Designing a minibinder against NHP2-like protein 1

Target, NHP2-like protein 1: MTEAEVNPKAYPLADAQLTKTLLDLVQQSCNYKQLRKGANEATKTLNRGIAEFIVMAADAEPLEIILHLPLLCEDKNVPYVFVRSKQALGRACGVSRPVIACSITIKEGSQLKPQIQSVQQAIERLLV

Starting binder: SERLRILKDRLRYFKMILRFFEGKAAEAKRRGESQEEINLYEYYAMLARKRVAELQRMIREEEQ

Predicted complex (target, then binder):
Amino acid sequence: MTEAEVNPKAYPLADAQLTKTLLDLVQQSCNYKQLRKGANEATKTLNRGIAEFIVMAADAEPLEIILHLPLLCEDKNVPYVFVRSKQALGRACGVSRPVIACSITIKEGSQLKPQIQSVQQAIERLLV
Amino acid sequence: SERLRILKDRLRYFKMILRFFEGKAAEAKRRGESQEEINLYEYYAMLARKRVAELQRMIREEEQ
């Protein structure tokens, strides 16, 4: 299986340029303590209504363990997007292990708000 | 149109998700898993059905 093939359940998939923007923002969000790492943590932020947007990894094995996240995001009206690599997402999260999902969280007065809003709009254009 | 194509892609996607969670719920029932686990899979299937119905309505409206 080549790395160019992506599971069709990983929808929507960020292109290369959006991926770079997302991973940079994930790293900044970690530095500003606006990042929750992991599928369980992402689920909690959605249920608590504190998620700005969700980033997932298309190469999660098995991918099915995060498929409730798109459903929750749609229900909660939260933007969501897949990047290709759990290794790259892990590095952006500042950990030495793969990360298959993370949540950028709401923080009052955040200096990241303009960048977060820009990314939210880019994700929404992928979804209509 | 581009909007119609995107809506149809999303419909296909959530139909796949629906089938997945319906299958998980059915398997959990057959295996005698906890009622909490069964309820969770059924909840996710319900969310998927809701989204499928909404997308079908949006597609019908776009095609008019």
């Amino acid at each position: 299986m080549t790395e160019a093939e992506v599971n069709p359940k990983a929808y929507p998939l960020a292109d290369a340029q959006l991926t770079k923007t997302l991973l940079d923002l994930v790293q900044q969000s970690c530095n500003y303590k606006q990042l929750r790492k992991g599928a369980n943590e992402a689920t909690k932020t959605l249920n608590r209504g504190i998620a700005e947007f969700i980033v997932m990894a298309a190469d999660a094995e098995p991918l099915e363990i995060i498929l409730h996240l798109p459903l929750l995001c749609e229900d909660k009206n939260v933007p969501y997007v897949f990047v290709r690599s759990k290794q790259a997402l892990g590095r952006a999260c500042g950990v030495s292990r793969p990360v298959i999902a993370c949540s950028i969280t709401i923080k009052e007065g955040s200096q990241l708000k303009p960048q977060i809003q820009s990314v939210q709009q880019a994700i929404e254009r992928l979804l209509v | 149109s581009e909007r119609l194509r995107i809506l149809k892609d999303r419909l296909r996607y959530f139909k796949m998700i629906l089938r997945f969670f319906e299958g998980k719920a059915a398997e959990a029932k057959r295996r005698g898993e906890s009622q909490e686990e069964i309820n969770l899979y059924e909840y996710y299937a319900m969310l998927a059905r809701k989204r499928v119905a909404e997308l079908q309505r949006m597609i019908r409206e776009e095609e008019q």

All structures and outcomes here are computed predictions rather than measurements, and real binding may differ.

1. L7I+L47K in the binder is predicted to weaken binding. Position 7 has no stable target contact in either form. On helix 2, K47 gives up leucine's packing against target L71 and forms a salt bridge with target D75, while binder K50 loses its own. The binder seems to sacrifice a nonpolar contact merely to relocate a charge pair. The start remains the parent sequence, on which the next substitutions are made.

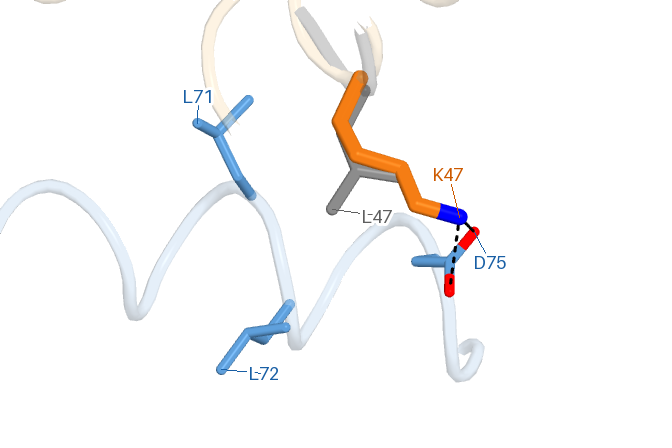
L47K beside target L71, L72 and D75, with the old side chain gray, the new one orange and target residues blue. Only one of the repeated predictions is pictured each time, with dashes for its possible hydrogen bonds; only those that persist from model to model count as bonds in the text.

2. I6Q+Y13F is expected to enhance affinity and is carried forward. On helix 1, F13 loses tyrosine's hydrogen bond to the target K9 backbone, but keeps target K9, Y11 and P70 and adds A10, L67 and F82. Binder M16 also gains target L67. Q6 only grazes the target's C-terminal tail, where I6 lay against L127 and V128, so a better seated ring is the likelier cause, though the substitutions are not tested separately.

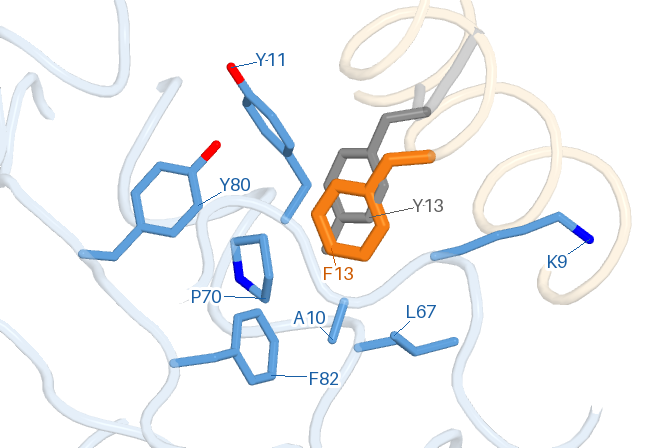
Y13F among target K9, A10, Y11, L67, P70 and F82.

3. D9I+F13I leaves predicted affinity about the same, and the parent sequence stays. Position 9 still rests on target Y11, which becomes the only partner of I13. Binder M16 and F20 lose target L67, while binder Q6 gains target V128. The contacts do not readily explain why so much lost packing is tolerated.

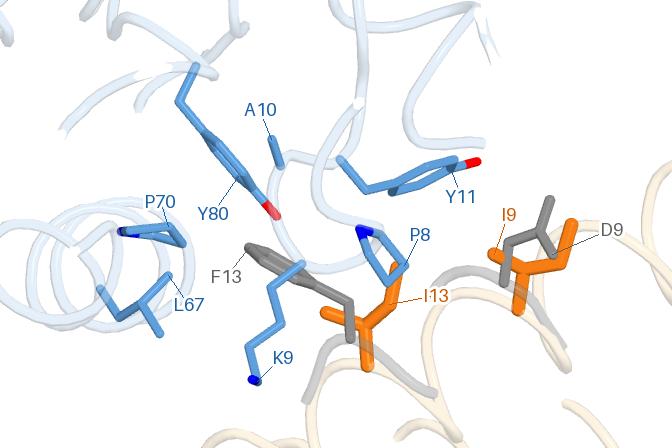
D9I+F13I near target K9, Y11, L67 and P70.

4. With I17L+A48I, the design is predicted to bind far worse. L17 keeps target L67 but trades target L71 for K9, and binder D9, F13 and M16 each lose packing. I48 meets target L71, as alanine did. Its extra bulk may push the helices out of place, although the changed shape at 17 could also contribute.

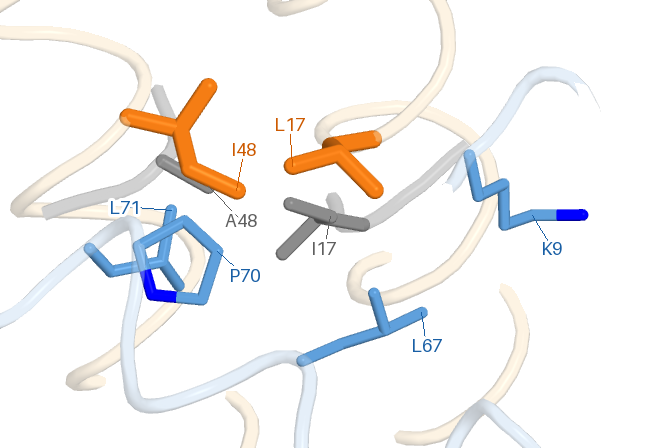
I17L+A48I with target K9, L67, P70 and L71.

5. F20V+R51K is predicted to strengthen binding, and both substitutions enter the parent sequence. The smaller V20 retains target E64 without reaching L67. On helix 2, K51 preserves arginine's packing and salt bridge with target E74, as its positive charge allows. No new contact accounts for the gain.

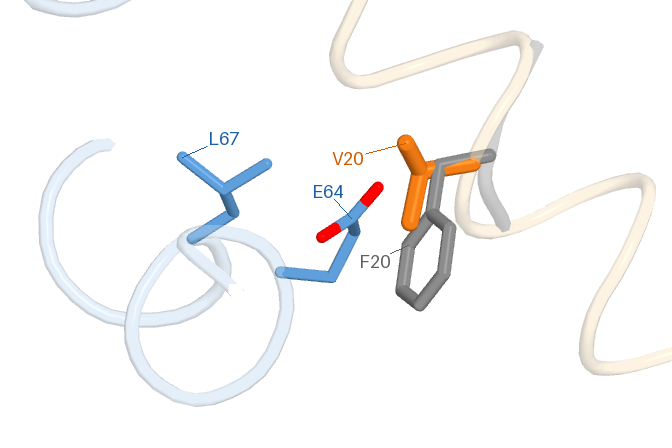
F20V beside target E64 and L67.

6. F13Y+L47I is expected to reduce affinity greatly. I47 touches target L71 and D75 just as leucine did. Y13 hydrogen bonds to the backbone of target K9 and Y11 but loses A10, L67 and F82, and binder D9, F14 and I17 also shed contacts. Satisfying the hydroxyl may hold the ring where it packs poorly.

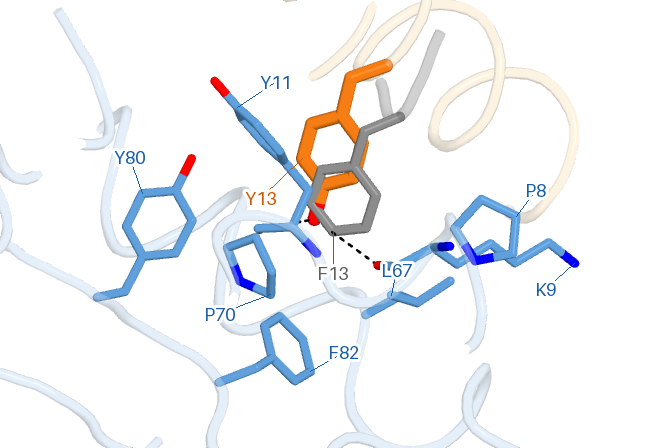
F13Y among target K9, Y11, L67, P70 and F82.

7. The Q6I+A48V variant is predicted to bind much worse. I6 regains target L127 and V128, and V48 stays against target L71. However, binder I17 and F21 lose that same leucine, and binder Y44 loses target L72. Together with step 4, this suggests that a branched side chain at 48 crowds out its neighbours.

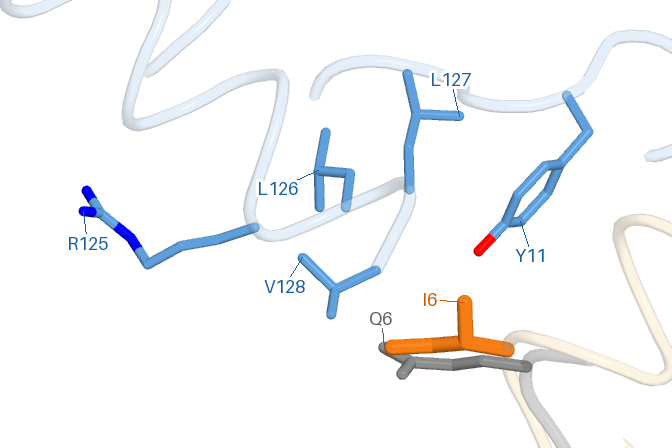
Q6I near target Y11, L126, L127 and V128.

8. Q6M+F14S is predicted to weaken binding sharply. M6 settles against target V128, which glutamine only brushed. Small, polar S14 keeps none of phenylalanine's contacts with target P70, L71 and E74, and binder F13 loses target A10, L67 and F82. The ring at 14 probably both covers the target helix and supports the adjacent ring.

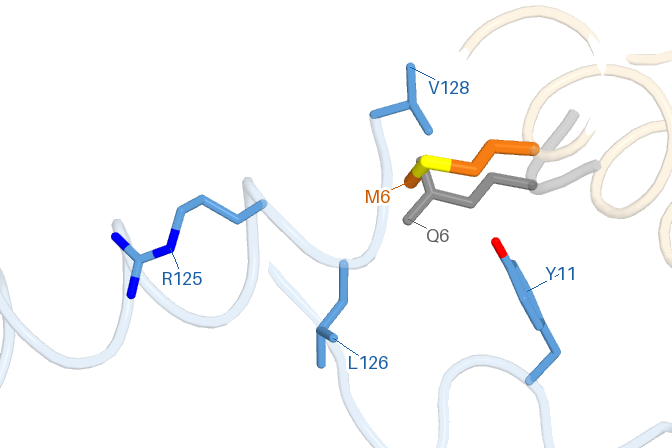
Q6M near target Y11, R125, L126 and V128.

9. R10E+F13Y is expected to reduce affinity. Binder R10 formed a salt bridge with target E74, whereas E10 puts a like charge near it, and the backbone hydrogen bond moves from target L127 to V128. Y13 again exchanges broad packing for backbone hydrogen bonds. Repulsion and poorer ring packing are both plausible costs.

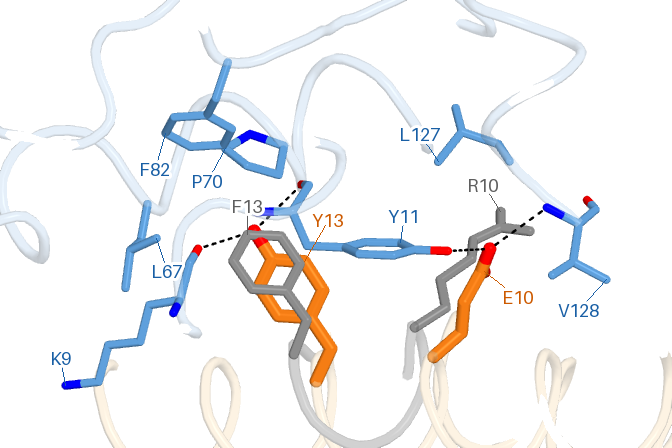
R10E+F13Y with target K9, Y11, P70, L127 and V128.

10. For F13I+F21L, weaker binding is predicted. I13 again reaches only target Y11. Binder F21 spanned target L67, H68 and L71, but L21 merely skims L71, and binder D9, F14 and M16 lose contacts as K24 gains target E64. Since F13I was tolerated in step 3, losing the ring at 21 may matter more, unless D9I compensated there.

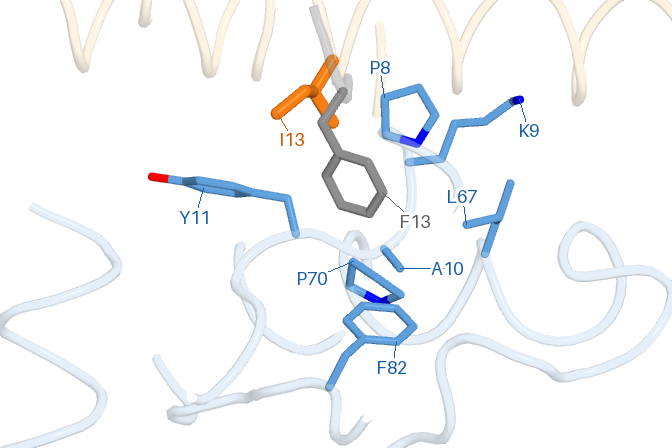
F13I among target K9, A10, Y11, L67, P70 and F82.

11. R10I+Y44S gives a design predicted to bind worse. I10 lies against target Y11 and V128, without arginine's salt bridge or hydrogen bond. On helix 2, Y44 covered target H68, L71 and L72, while S44 hardly reaches L71. Uncovering this largely nonpolar patch is a likely penalty, though position 10 may share the blame.

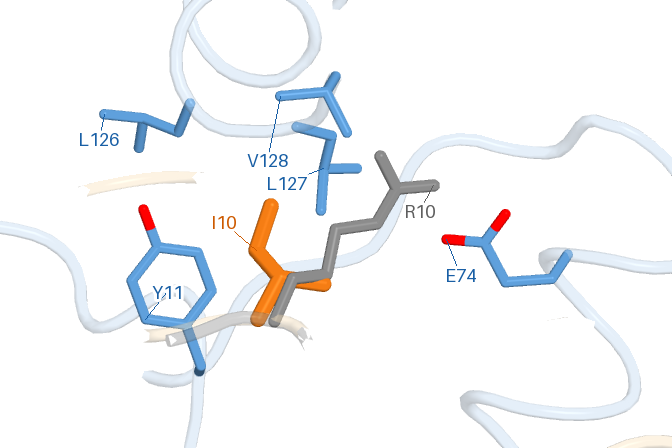
R10I beside target Y11, E74, L127 and V128.

12. Q6I+R10M is expected to enhance affinity and becomes the parent sequence. I6 replaces glutamine's glancing contacts with packing against target L126, L127 and V128. M10 gives up the salt bridge to target E74 and the backbone hydrogen bond, and lies along target Y11, L127 and V128. Jointly covering the hydrophobic tail apparently outweighs those polar interactions. The result also points to A48V as the likelier problem in step 7.

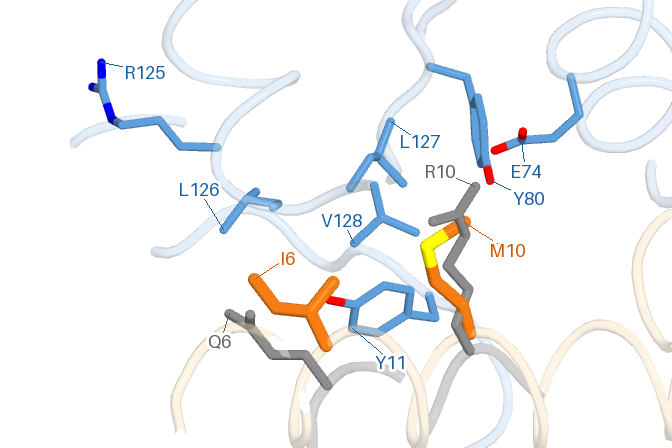
Q6I+R10M with target Y11, E74, L126, L127 and V128.

13. M10D+K51N is predicted to weaken binding severely. The variant cannot be placed reliably on the target, so its contacts are unknown. In the parent sequence, M10 covers the target's tail and K51 pairs with target E74. Adding a negative charge near that glutamate while removing its positive partner is plausibly unfavorable.

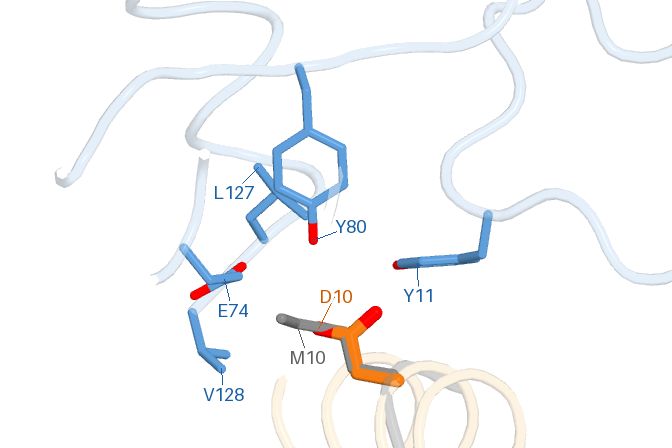
M10D, laid onto the pose of the parent sequence, near target Y11, E74, L127 and V128.

14. I6W+K24Y is expected to reduce affinity. W6 hydrogen bonds to target Y11 and touches Y11 and L127, but leaves L126 and V128. Binder L7 and M10 lose target V128 too, suggesting that the large ring disrupts packing around the tail. Y24, like lysine, only grazes target E64.

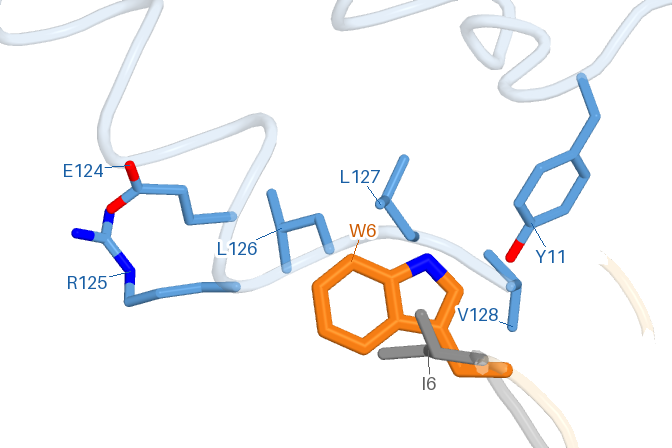
I6W beside target Y11, L126, L127 and V128.

15. I17P+K50R makes little difference to predicted binding and is not kept. P17 retains target L71 but loses L67 and P70, and R50 brushes target D75, where lysine had no lasting contact. Binder M16 gains target L63, while binder F13 and Y44 lose some packing. Proline usually destabilizes a helix, and these contacts leave its tolerance unexplained.

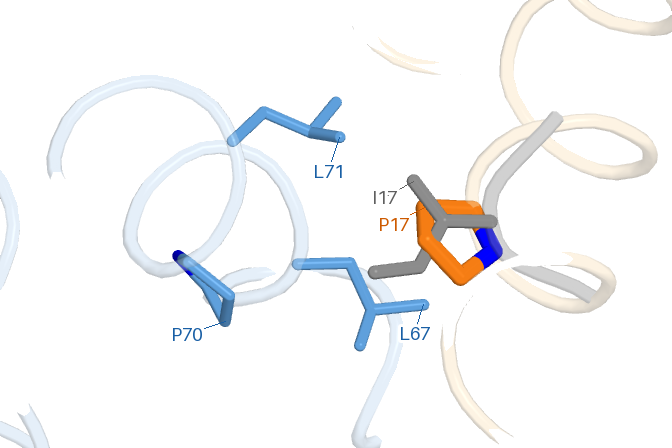
I17P against target L67, P70 and L71.

16. With M10Q+F14Y, the binder is predicted to bind worse. Q10 exchanges packing on target V128 for a hydrogen bond to its backbone. Y14 hydrogen bonds to target Y80 and the P70 backbone but keeps only the L71 packing, and binder I6 loses target L126 and L127. Polar groups must shed water to enter an interface, and the new bonds may not repay that cost and the lost packing.

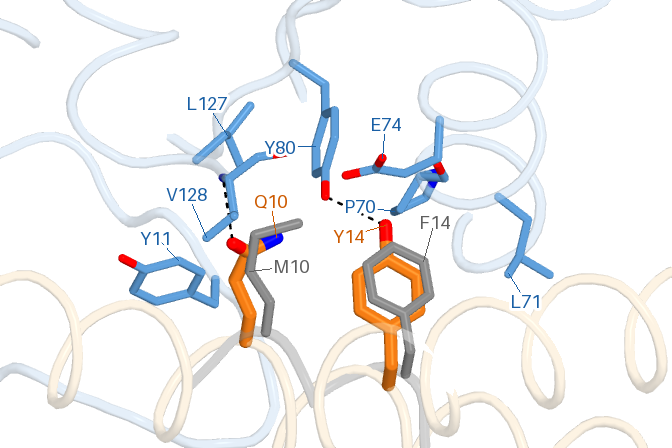
M10Q+F14Y with target Y11, P70, L71, Y80 and V128.

17. M16E+V20Y is expected to leave affinity essentially unchanged, so the parent sequence stands. E16 loses methionine's contact with target L67, and Y20 meets target E64 as valine did. Neither position appears to contribute much.

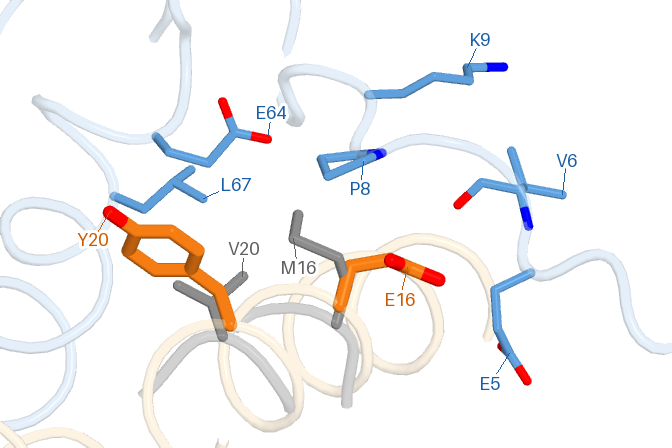
M16E+V20Y near target P8, K9, E64 and L67.

18. The V20I+K24F variant is predicted to bind about as well as the parent sequence and is not adopted. I20 keeps target E64, and F24 rests on it more fully than lysine did, while binder M16 and I17 lose target L67 and P70, respectively. Extra nonpolar bulk beside a charged glutamate seems to offer little.

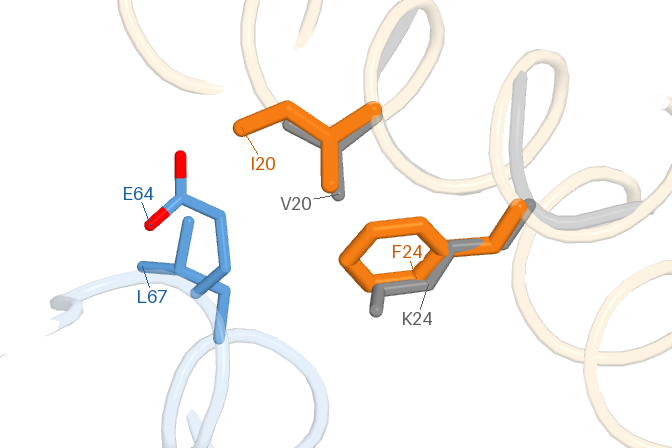
V20I+K24F beside target E64 and L67.

The best design is the one from step 12. It differs from the start by R10M+Y13F+F20V+R51K, has a confidently modelled interface and is predicted to bind far better.

Final binder: SERLRILKDMLRFFKMILRVFEGKAAEAKRRGESQEEINLYEYYAMLARKKVAELQRMIREEEQ

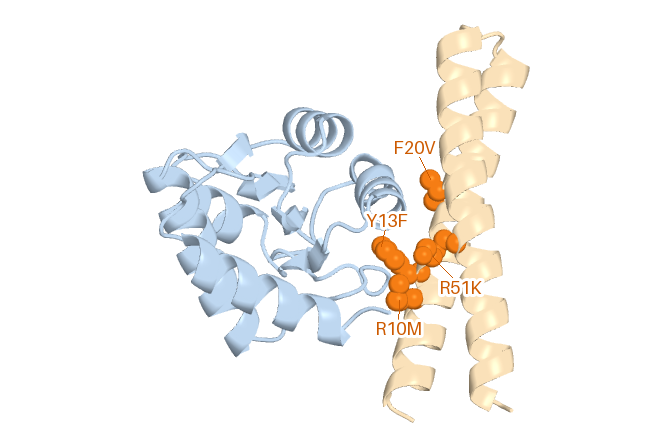
The final complex, with the target pale blue, the binder pale orange and side chains that differ from the start as orange spheres.

The predictions favor a mostly nonpolar binding face. Binder I6 and M10 together cover the target's hydrophobic tail, and F13 reaches from target K9 and Y11 to L67, P70 and F82. Around target L71, they favor aromatic rings at binder F14, F21 and Y44, aliphatic side chains at I17 and L47, and a small residue at A48, with positive K51 paired to target E74. Binder positions 16, 20 and 24 appear more permissive. Because substitutions come in pairs, these preferences are inferences. They argue against hydroxyls on the rings at 13 and 14, acidic residues at 10, tryptophan at 6, branching at 48 and smaller side chains at 14, 21 or 44.